The target is a DUF309 domain-containing protein from Rhodobacterales.

Target sequence: MPERPGHIDLPPHAYVPGQTPRHPEDLFDPVKASVTGEVPVAELHRTEAWRAGRAYFEAGYYWECHEVLEAVWMRTPEGSQERDITQALIQLANARLKITMRRPRAAWRLCNMVAGHLARCDADALILGLRVPELRELVAQTRRSLERQGNAI

Starting minibinder: SLFDEILRAGGLTEDEMEQFKSKLKKMLAKFAAQVKDILEEAKASGDMSEEDVAAKIRRGYSDMLTQLSMFFNAFAN

Nothing here was measured: the structures are models, and each effect on binding is a computed judgement of the predicted interface.

## Step 1: Ser22

Changing binder serine 22 to glycine left the modelled interaction about the same. The serine, in helix 2, had hydrogen-bonded to target Glu25, whereas glycine had no lasting partner. Elsewhere, binder Glu16 settled against target Pro17. The hydrogen bond seemed dispensable, but the starting design remained the best so far.

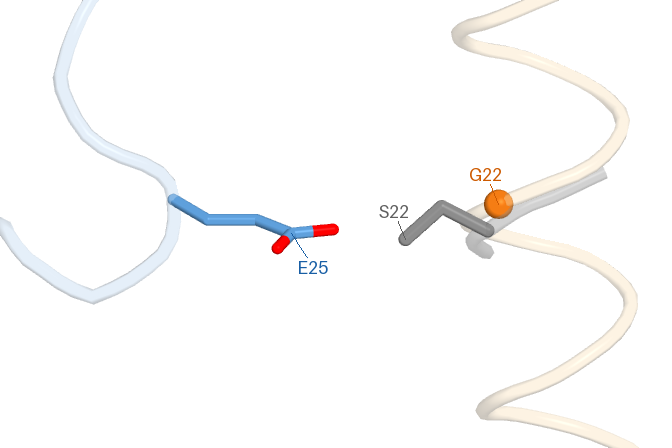
Serine 22 to glycine near target Glu25, with the old side chain in gray, the new residue in orange and the target in blue. Only one of the repeated predictions is pictured each time, with dashes for its possible hydrogen bonds; a bond that most other predictions lack is treated as absent in the text.

## Step 2: Lys26 and Met70

Lysine 26 to histidine together with methionine 70 to serine was predicted to destabilize the complex severely, and both were dropped. Lys26 had formed a salt bridge with target Glu25, while Met70 had rested against target Trp73, Gln87 and Ile90. The variant could not be placed reliably, so its contacts are unknown. Losing a long nonpolar side chain is a plausible cause, though the lysine may also have mattered.

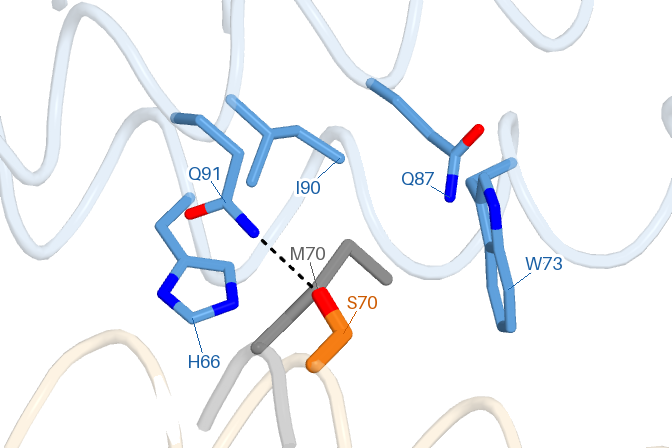
Methionine 70 to serine among target His66, Trp73, Gln87, Ile90 and Gln91.

## Step 3: Glu18 and Arg59

Glutamate 18 to glutamine plus arginine 59 to glycine made no real difference to predicted stability, and neither was kept. Gln18 lost the salt bridge to target Arg22, and Gly59 gave up only a glancing contact with target Glu78. Binder Asn73 gained a backbone hydrogen bond to target Lys98. The salt bridge may have been redundant, since binder Asp15 also paired with Arg22.

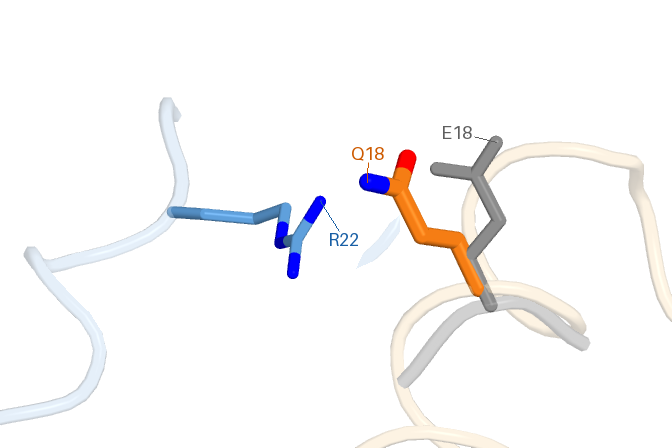
Glutamate 18 to glutamine beside target Arg22.

## Step 4: Glu16 and Arg59

With glutamate 16 to methionine and arginine 59 to glutamine, the modelled interaction got stronger, making this the best design so far. Glu16 had only grazed target Pro17 and Met101, whereas Met16 packed against the proline. Gln59 stayed at the fringe, near target Glu78 and Arg83, and binder Asp63 ended up close to the like-charged Glu78. A nonpolar side chain suits a proline ring, which could explain the gain, but neither substitution was tested alone.

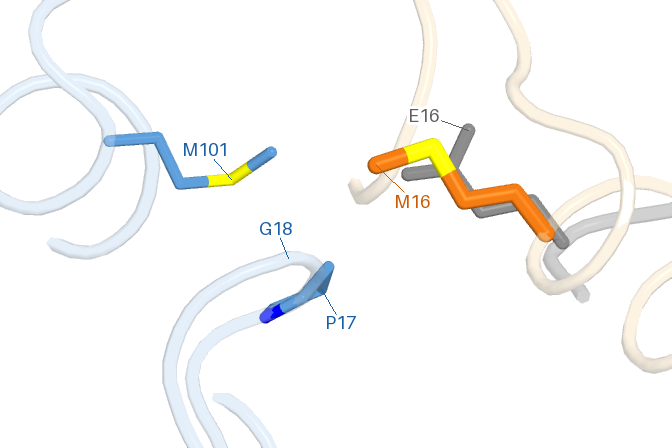
Glutamate 16 to methionine near target Pro17, Gly18 and Met101.

## Step 5: Gln19

Shortening glutamine 19 to asparagine was predicted to destabilize the complex, so glutamine stayed. Gln19 had hydrogen-bonded to target Tyr15 and lain against both Tyr15 and Arg22. Asn19 kept only the arginine contact. With one methylene fewer, the amide probably could not reach the tyrosine, and a new contact between that ring and binder Phe75 apparently did not compensate.

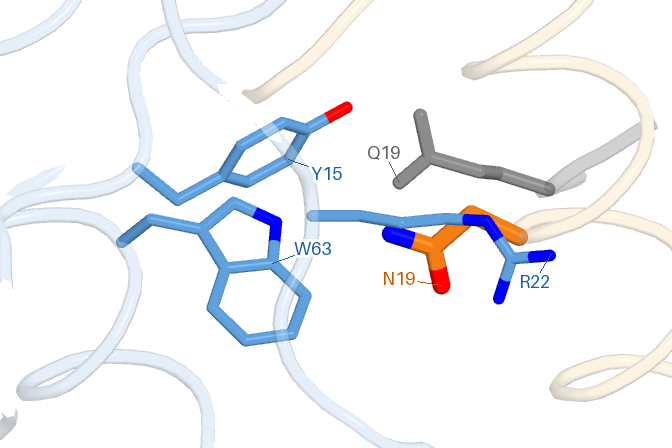
Glutamine 19 to asparagine with target Tyr15, Arg22 and Trp63.

## Step 6: Ala74

Alanine 74 to glutamine left predicted stability essentially unchanged and was not carried forward. Alanine had made a backbone hydrogen bond to target Lys98. Glutamine hydrogen-bonded to target Trp63, His66 and Asn94 and packed against Trp63, His66 and Leu97. Burying an amide means stripping away its water, so the new bonds may only have repaid that cost.

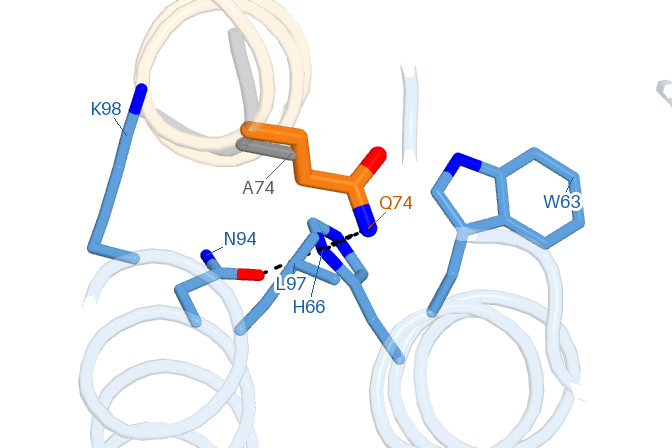
Alanine 74 to glutamine among target Trp63, His66, Asn94, Leu97 and Lys98.

## Step 7: Asn73

The modelled interaction held steady when asparagine 73 was changed to glutamine, and asparagine was retained. Both residues leaned on target Leu110, and Gln73 also made a backbone hydrogen bond to target Lys98. The longer side chain seemed to find nothing useful to add.

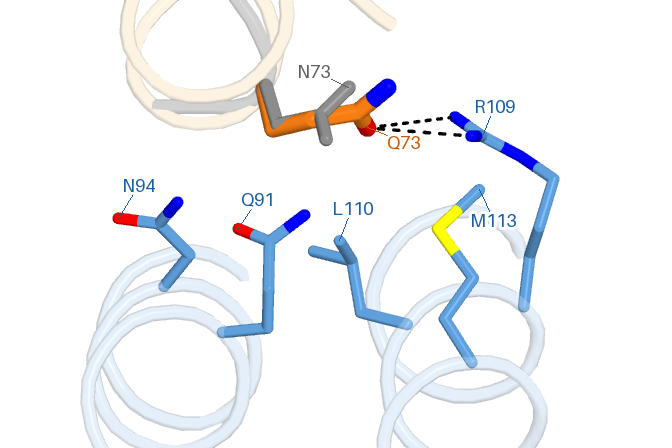
Asparagine 73 to glutamine near target Gln91, Asn94, Arg109, Leu110 and Met113.

## Step 8: Phe75

Phenylalanine 75 to leucine was predicted to stabilize the complex and joined Met16 and Gln59 in the best design so far. Phe75 had contacted target Pro17 and made a backbone hydrogen bond to target Lys98. Leu75 lacked that bond but fitted against both Pro17 and target Trp63. Binder Gln19 also reached Trp63, while binder Lys23 lost a salt bridge to target Glu67. The smaller hydrophobic side chain probably sat more comfortably here than a rigid ring.

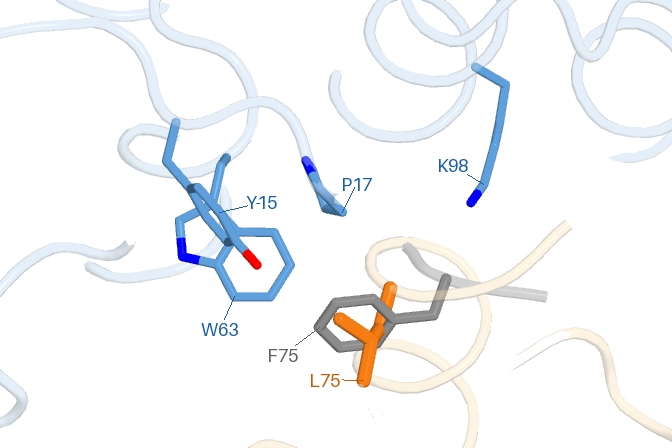
Phenylalanine 75 to leucine with target Tyr15, Pro17, Trp63 and Lys98.

## Step 9: Asp63 and Met70

Combining aspartate 63 to isoleucine with methionine 70 to threonine made the modelled interaction much weaker, and the pair was discarded. Ile63 still touched target Trp73 but could not replace the salt bridge to target Arg83. Thr70 contacted target His66 and hydrogen-bonded to Gln87, giving up methionine's packing against target Trp73, Gln87, Ile90 and Gln91. As in step 2, a short polar residue at position 70 accompanied a large loss, though again alongside a second substitution.

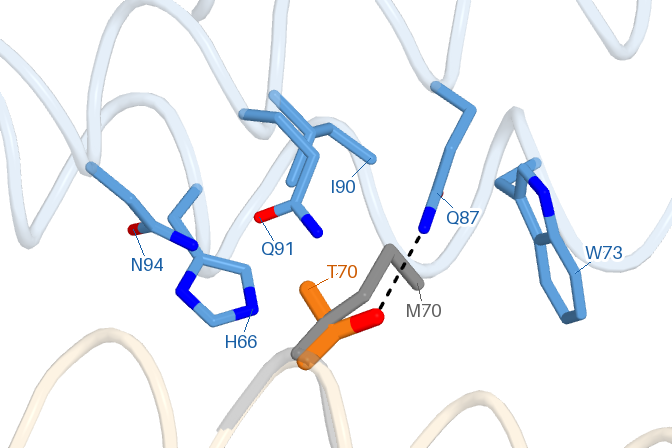
Methionine 70 to threonine among target His66, Trp73, Gln87, Ile90, Gln91 and Asn94.

## Step 10: Asp15

Aspartate 15 to histidine was predicted to be roughly neutral and was not adopted. The salt bridge to target Arg22 disappeared, and histidine found no stable contact. This mirrored step 3, suggesting that either of the binder's acidic partners for that arginine could be spared individually.

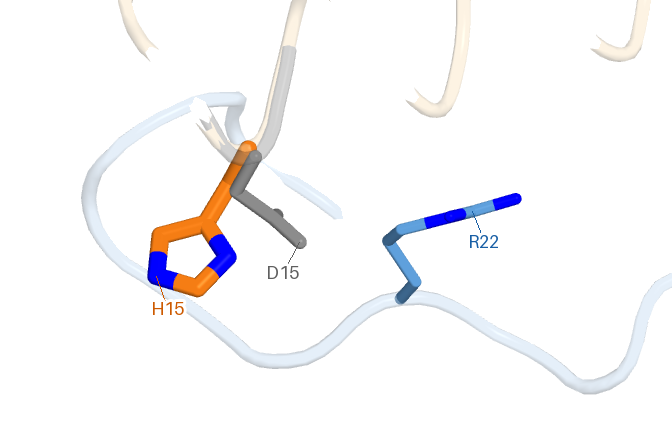
Aspartate 15 to histidine beside target Arg22.

## Step 11: Lys23 and Leu75

Lysine 23 to histidine with leucine 75 to lysine was predicted to destabilize the complex greatly, so neither was kept. His23 only brushed target Glu70, where lysine had formed a salt bridge. Lys75 made marginal contact with target Pro17, Trp63 and Lys98 in place of leucine's packing. Other contacts went too, including binder Met16 against Pro17 and the hydrogen bond from binder Gln67 to Glu70. A positive charge on a nonpolar patch beside another lysine is likely to be costly, but the broken salt bridge could share the blame.

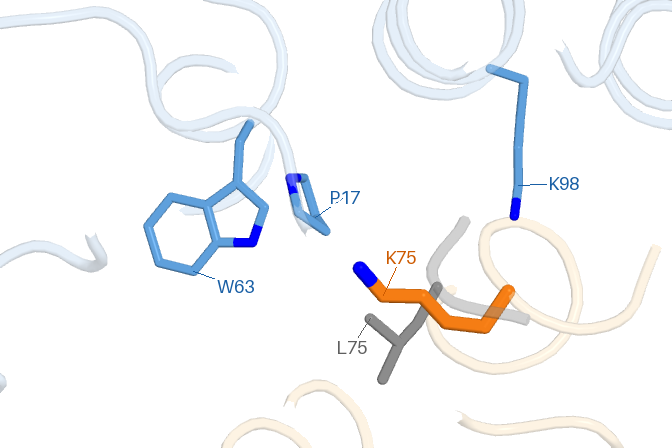
Leucine 75 to lysine near target Pro17, Trp63 and Lys98, with the old binder overlaid on the new pose.

## Step 12: Met70 and Asn73

After methionine 70 to phenylalanine and asparagine 73 to leucine, the modelled interaction got weaker, and both were set aside. Phe70 touched the same target side chains as methionine but lost the backbone hydrogen bond to target Asn94. Leu73 preserved asparagine's contacts with target Lys98 and Leu110. The stiff ring may have nudged the helix, although such similar contacts explain little of the loss.

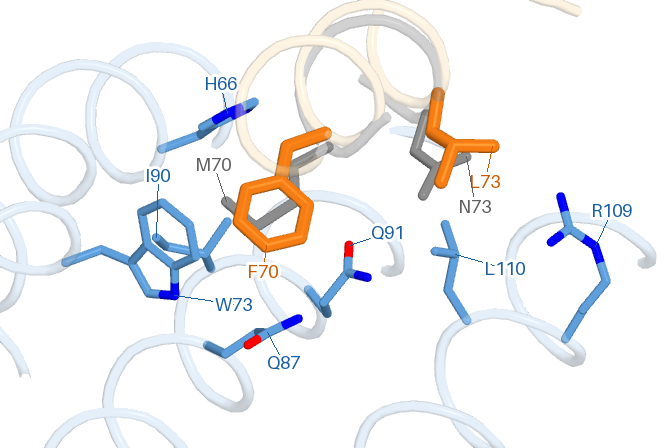
Methionine 70 to phenylalanine and asparagine 73 to leucine, with target residues including Trp73, Gln87, Ile90 and Leu110.

## Step 13: Asn77

Changing the terminal asparagine 77 to isoleucine had no appreciable effect on predicted stability, so asparagine stayed. Packing against target Arg103 gave way to a backbone hydrogen bond with the same residue. This loop position is probably flexible enough that its side chain matters little.

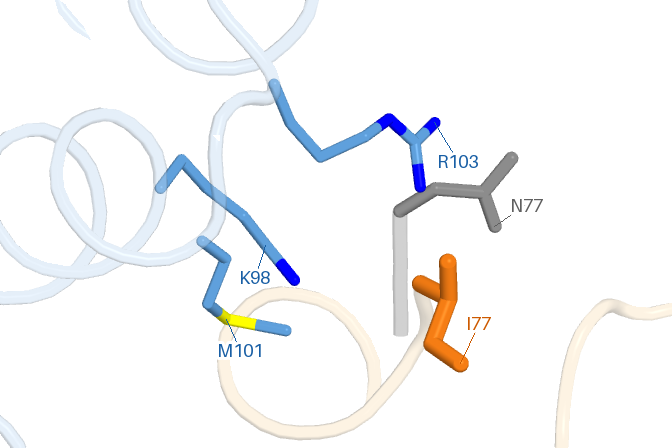
Asparagine 77 to isoleucine near target Lys98, Met101 and Arg103.

## Step 14: Gln59 and Asp63

Glutamine 59 to leucine and aspartate 63 to glutamate left the modelled interaction about as strong as before, and the best design so far stood. Leu59 packed against target Glu78, which glutamine had only skimmed. Glu63 kept the contact with target Trp73 and the salt bridge to target Arg83, added packing against that arginine, and no longer sat close to Glu78. The contacts looked more favorable, so they do not explain the lack of a gain.

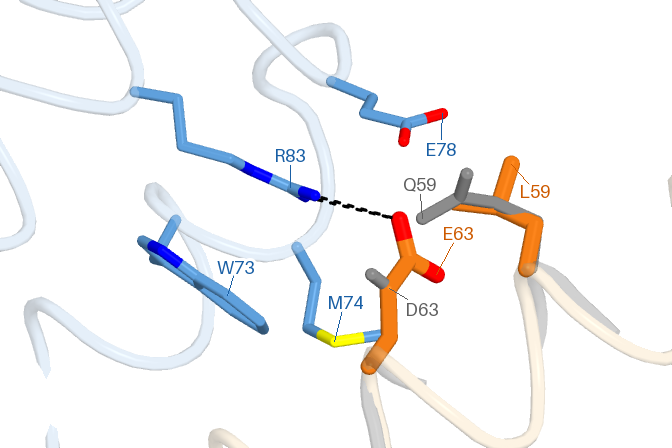
Aspartate 63 to glutamate and glutamine 59 to leucine with target Trp73, Met74, Glu78 and Arg83.

## Step 15: Asn73

Asparagine 73 to aspartate was predicted neither to stabilize nor to destabilize the complex, and was not taken forward. Aspartate retained the contacts with target Lys98 and Leu110, adding a hydrogen bond to target Gln91 and a salt bridge to target Arg109. Competition from water may have left these polar additions with little net value.

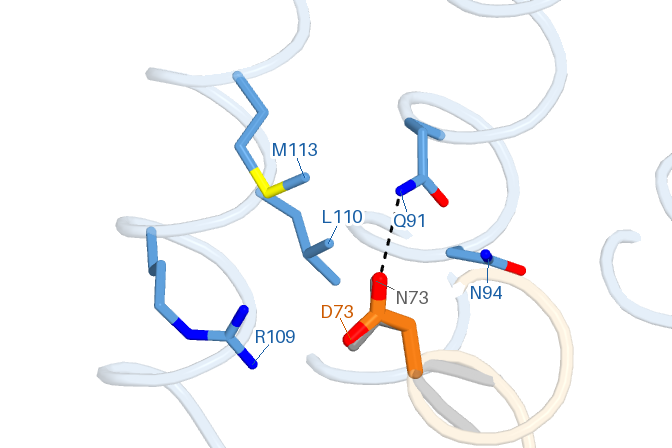
Asparagine 73 to aspartate near target Gln91, Asn94, Arg109, Leu110 and Met113.

## Step 16: Asn73 and Ala74

Pairing asparagine 73 to leucine with alanine 74 to aspartate weakened the modelled interaction drastically, and both were rejected. No trustworthy bound arrangement emerged. Beforehand, Asn73 had rested on target Leu110 and Ala74 on target Trp63, each with a backbone hydrogen bond to target Lys98. Leu73 had been part of a milder loss in step 12, and neutral glutamine had been tolerated at position 74. A charge forced against the tryptophan is therefore the likelier cause, though it was not isolated.

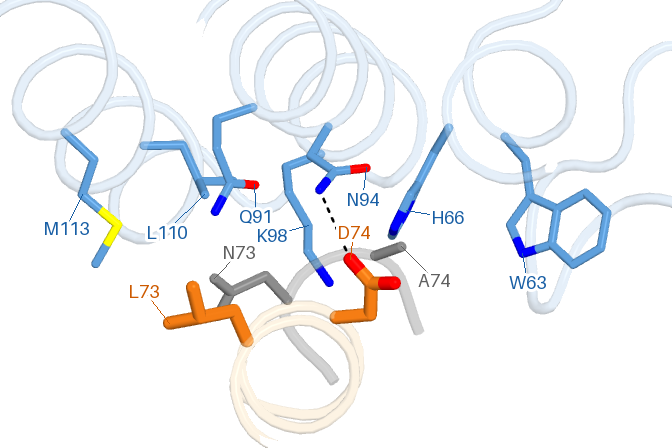
Alanine 74 to aspartate and asparagine 73 to leucine, with target residues including Trp63, His66, Asn94, Lys98 and Leu110.

## Step 17: Gln67

Glutamine 67 to valine was predicted to stabilize the complex and was kept. Glutamine had hydrogen-bonded to target Glu70 and packed against target Glu70, Trp73 and Met74. Valine retained only the packing against Glu70 and Trp73, and binder Gln19 lost its contact with target Trp63. The contacts alone do not account for the gain. Perhaps a compact nonpolar residue was cheaper to bury beside Trp73 than a flexible amide.

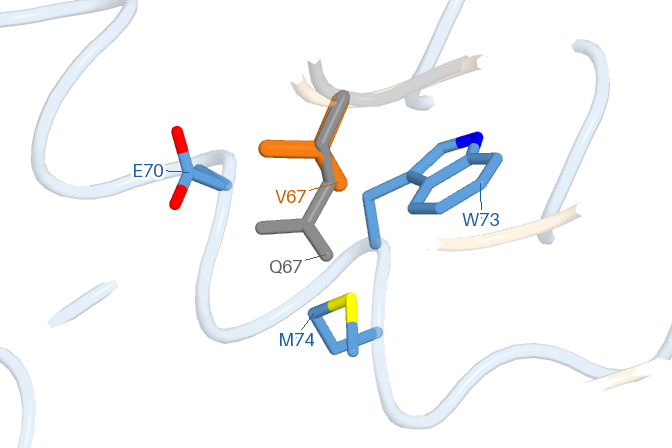
Glutamine 67 to valine with target Glu70, Trp73 and Met74.

## What the predictions favor

The best design overall carried Met16, Gln59, Val67 and Leu75. Its interface was modelled with confidence, and its predicted interaction was far stronger than that of the start.

Final sequence: SLFDEILRAGGLTEDMMEQFKSKLKKMLAKFAAQVKDILEEAKASGDMSEEDVAAKIRQGYSDMLTVLSMFFNALAN

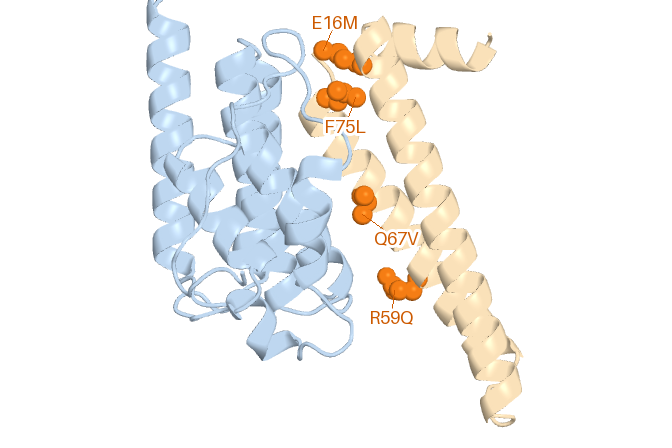
The whole final complex, with the target in pale blue, the binder in pale orange and the side chains that differ from the start as orange spheres.

The predictions favor modestly sized nonpolar side chains along binder helix 3, facing the target's Trp63 and Trp73. That means valine at 67 against Trp73, flexible methionine at 70 across Trp73 and Ile90, and leucine at 75 against Pro17 and Trp63. Position 74 accepted alanine or neutral glutamine, and position 63 accepted either acid opposite target Arg83.

On binder helix 2, they favor glutamine at 19, long enough to reach target Tyr15. Methionine at 16 suits target Pro17, though its gain came together with Gln59. Binder Lys23 and Lys26, facing target Glu70 and Glu25, are prudent to keep, but were only replaced in paired substitutions. Binder positions 15, 18, 22, 59, 73 and 77 tolerated change, and extra hydrogen bonds or salt bridges at 73 and 74 brought no predicted benefit.

The clearest thing to avoid is shortening binder Gln19. The paired substitutions also argue, less directly, against a small polar or aromatic residue at 70, a negative charge at 74 and a positive charge at 75.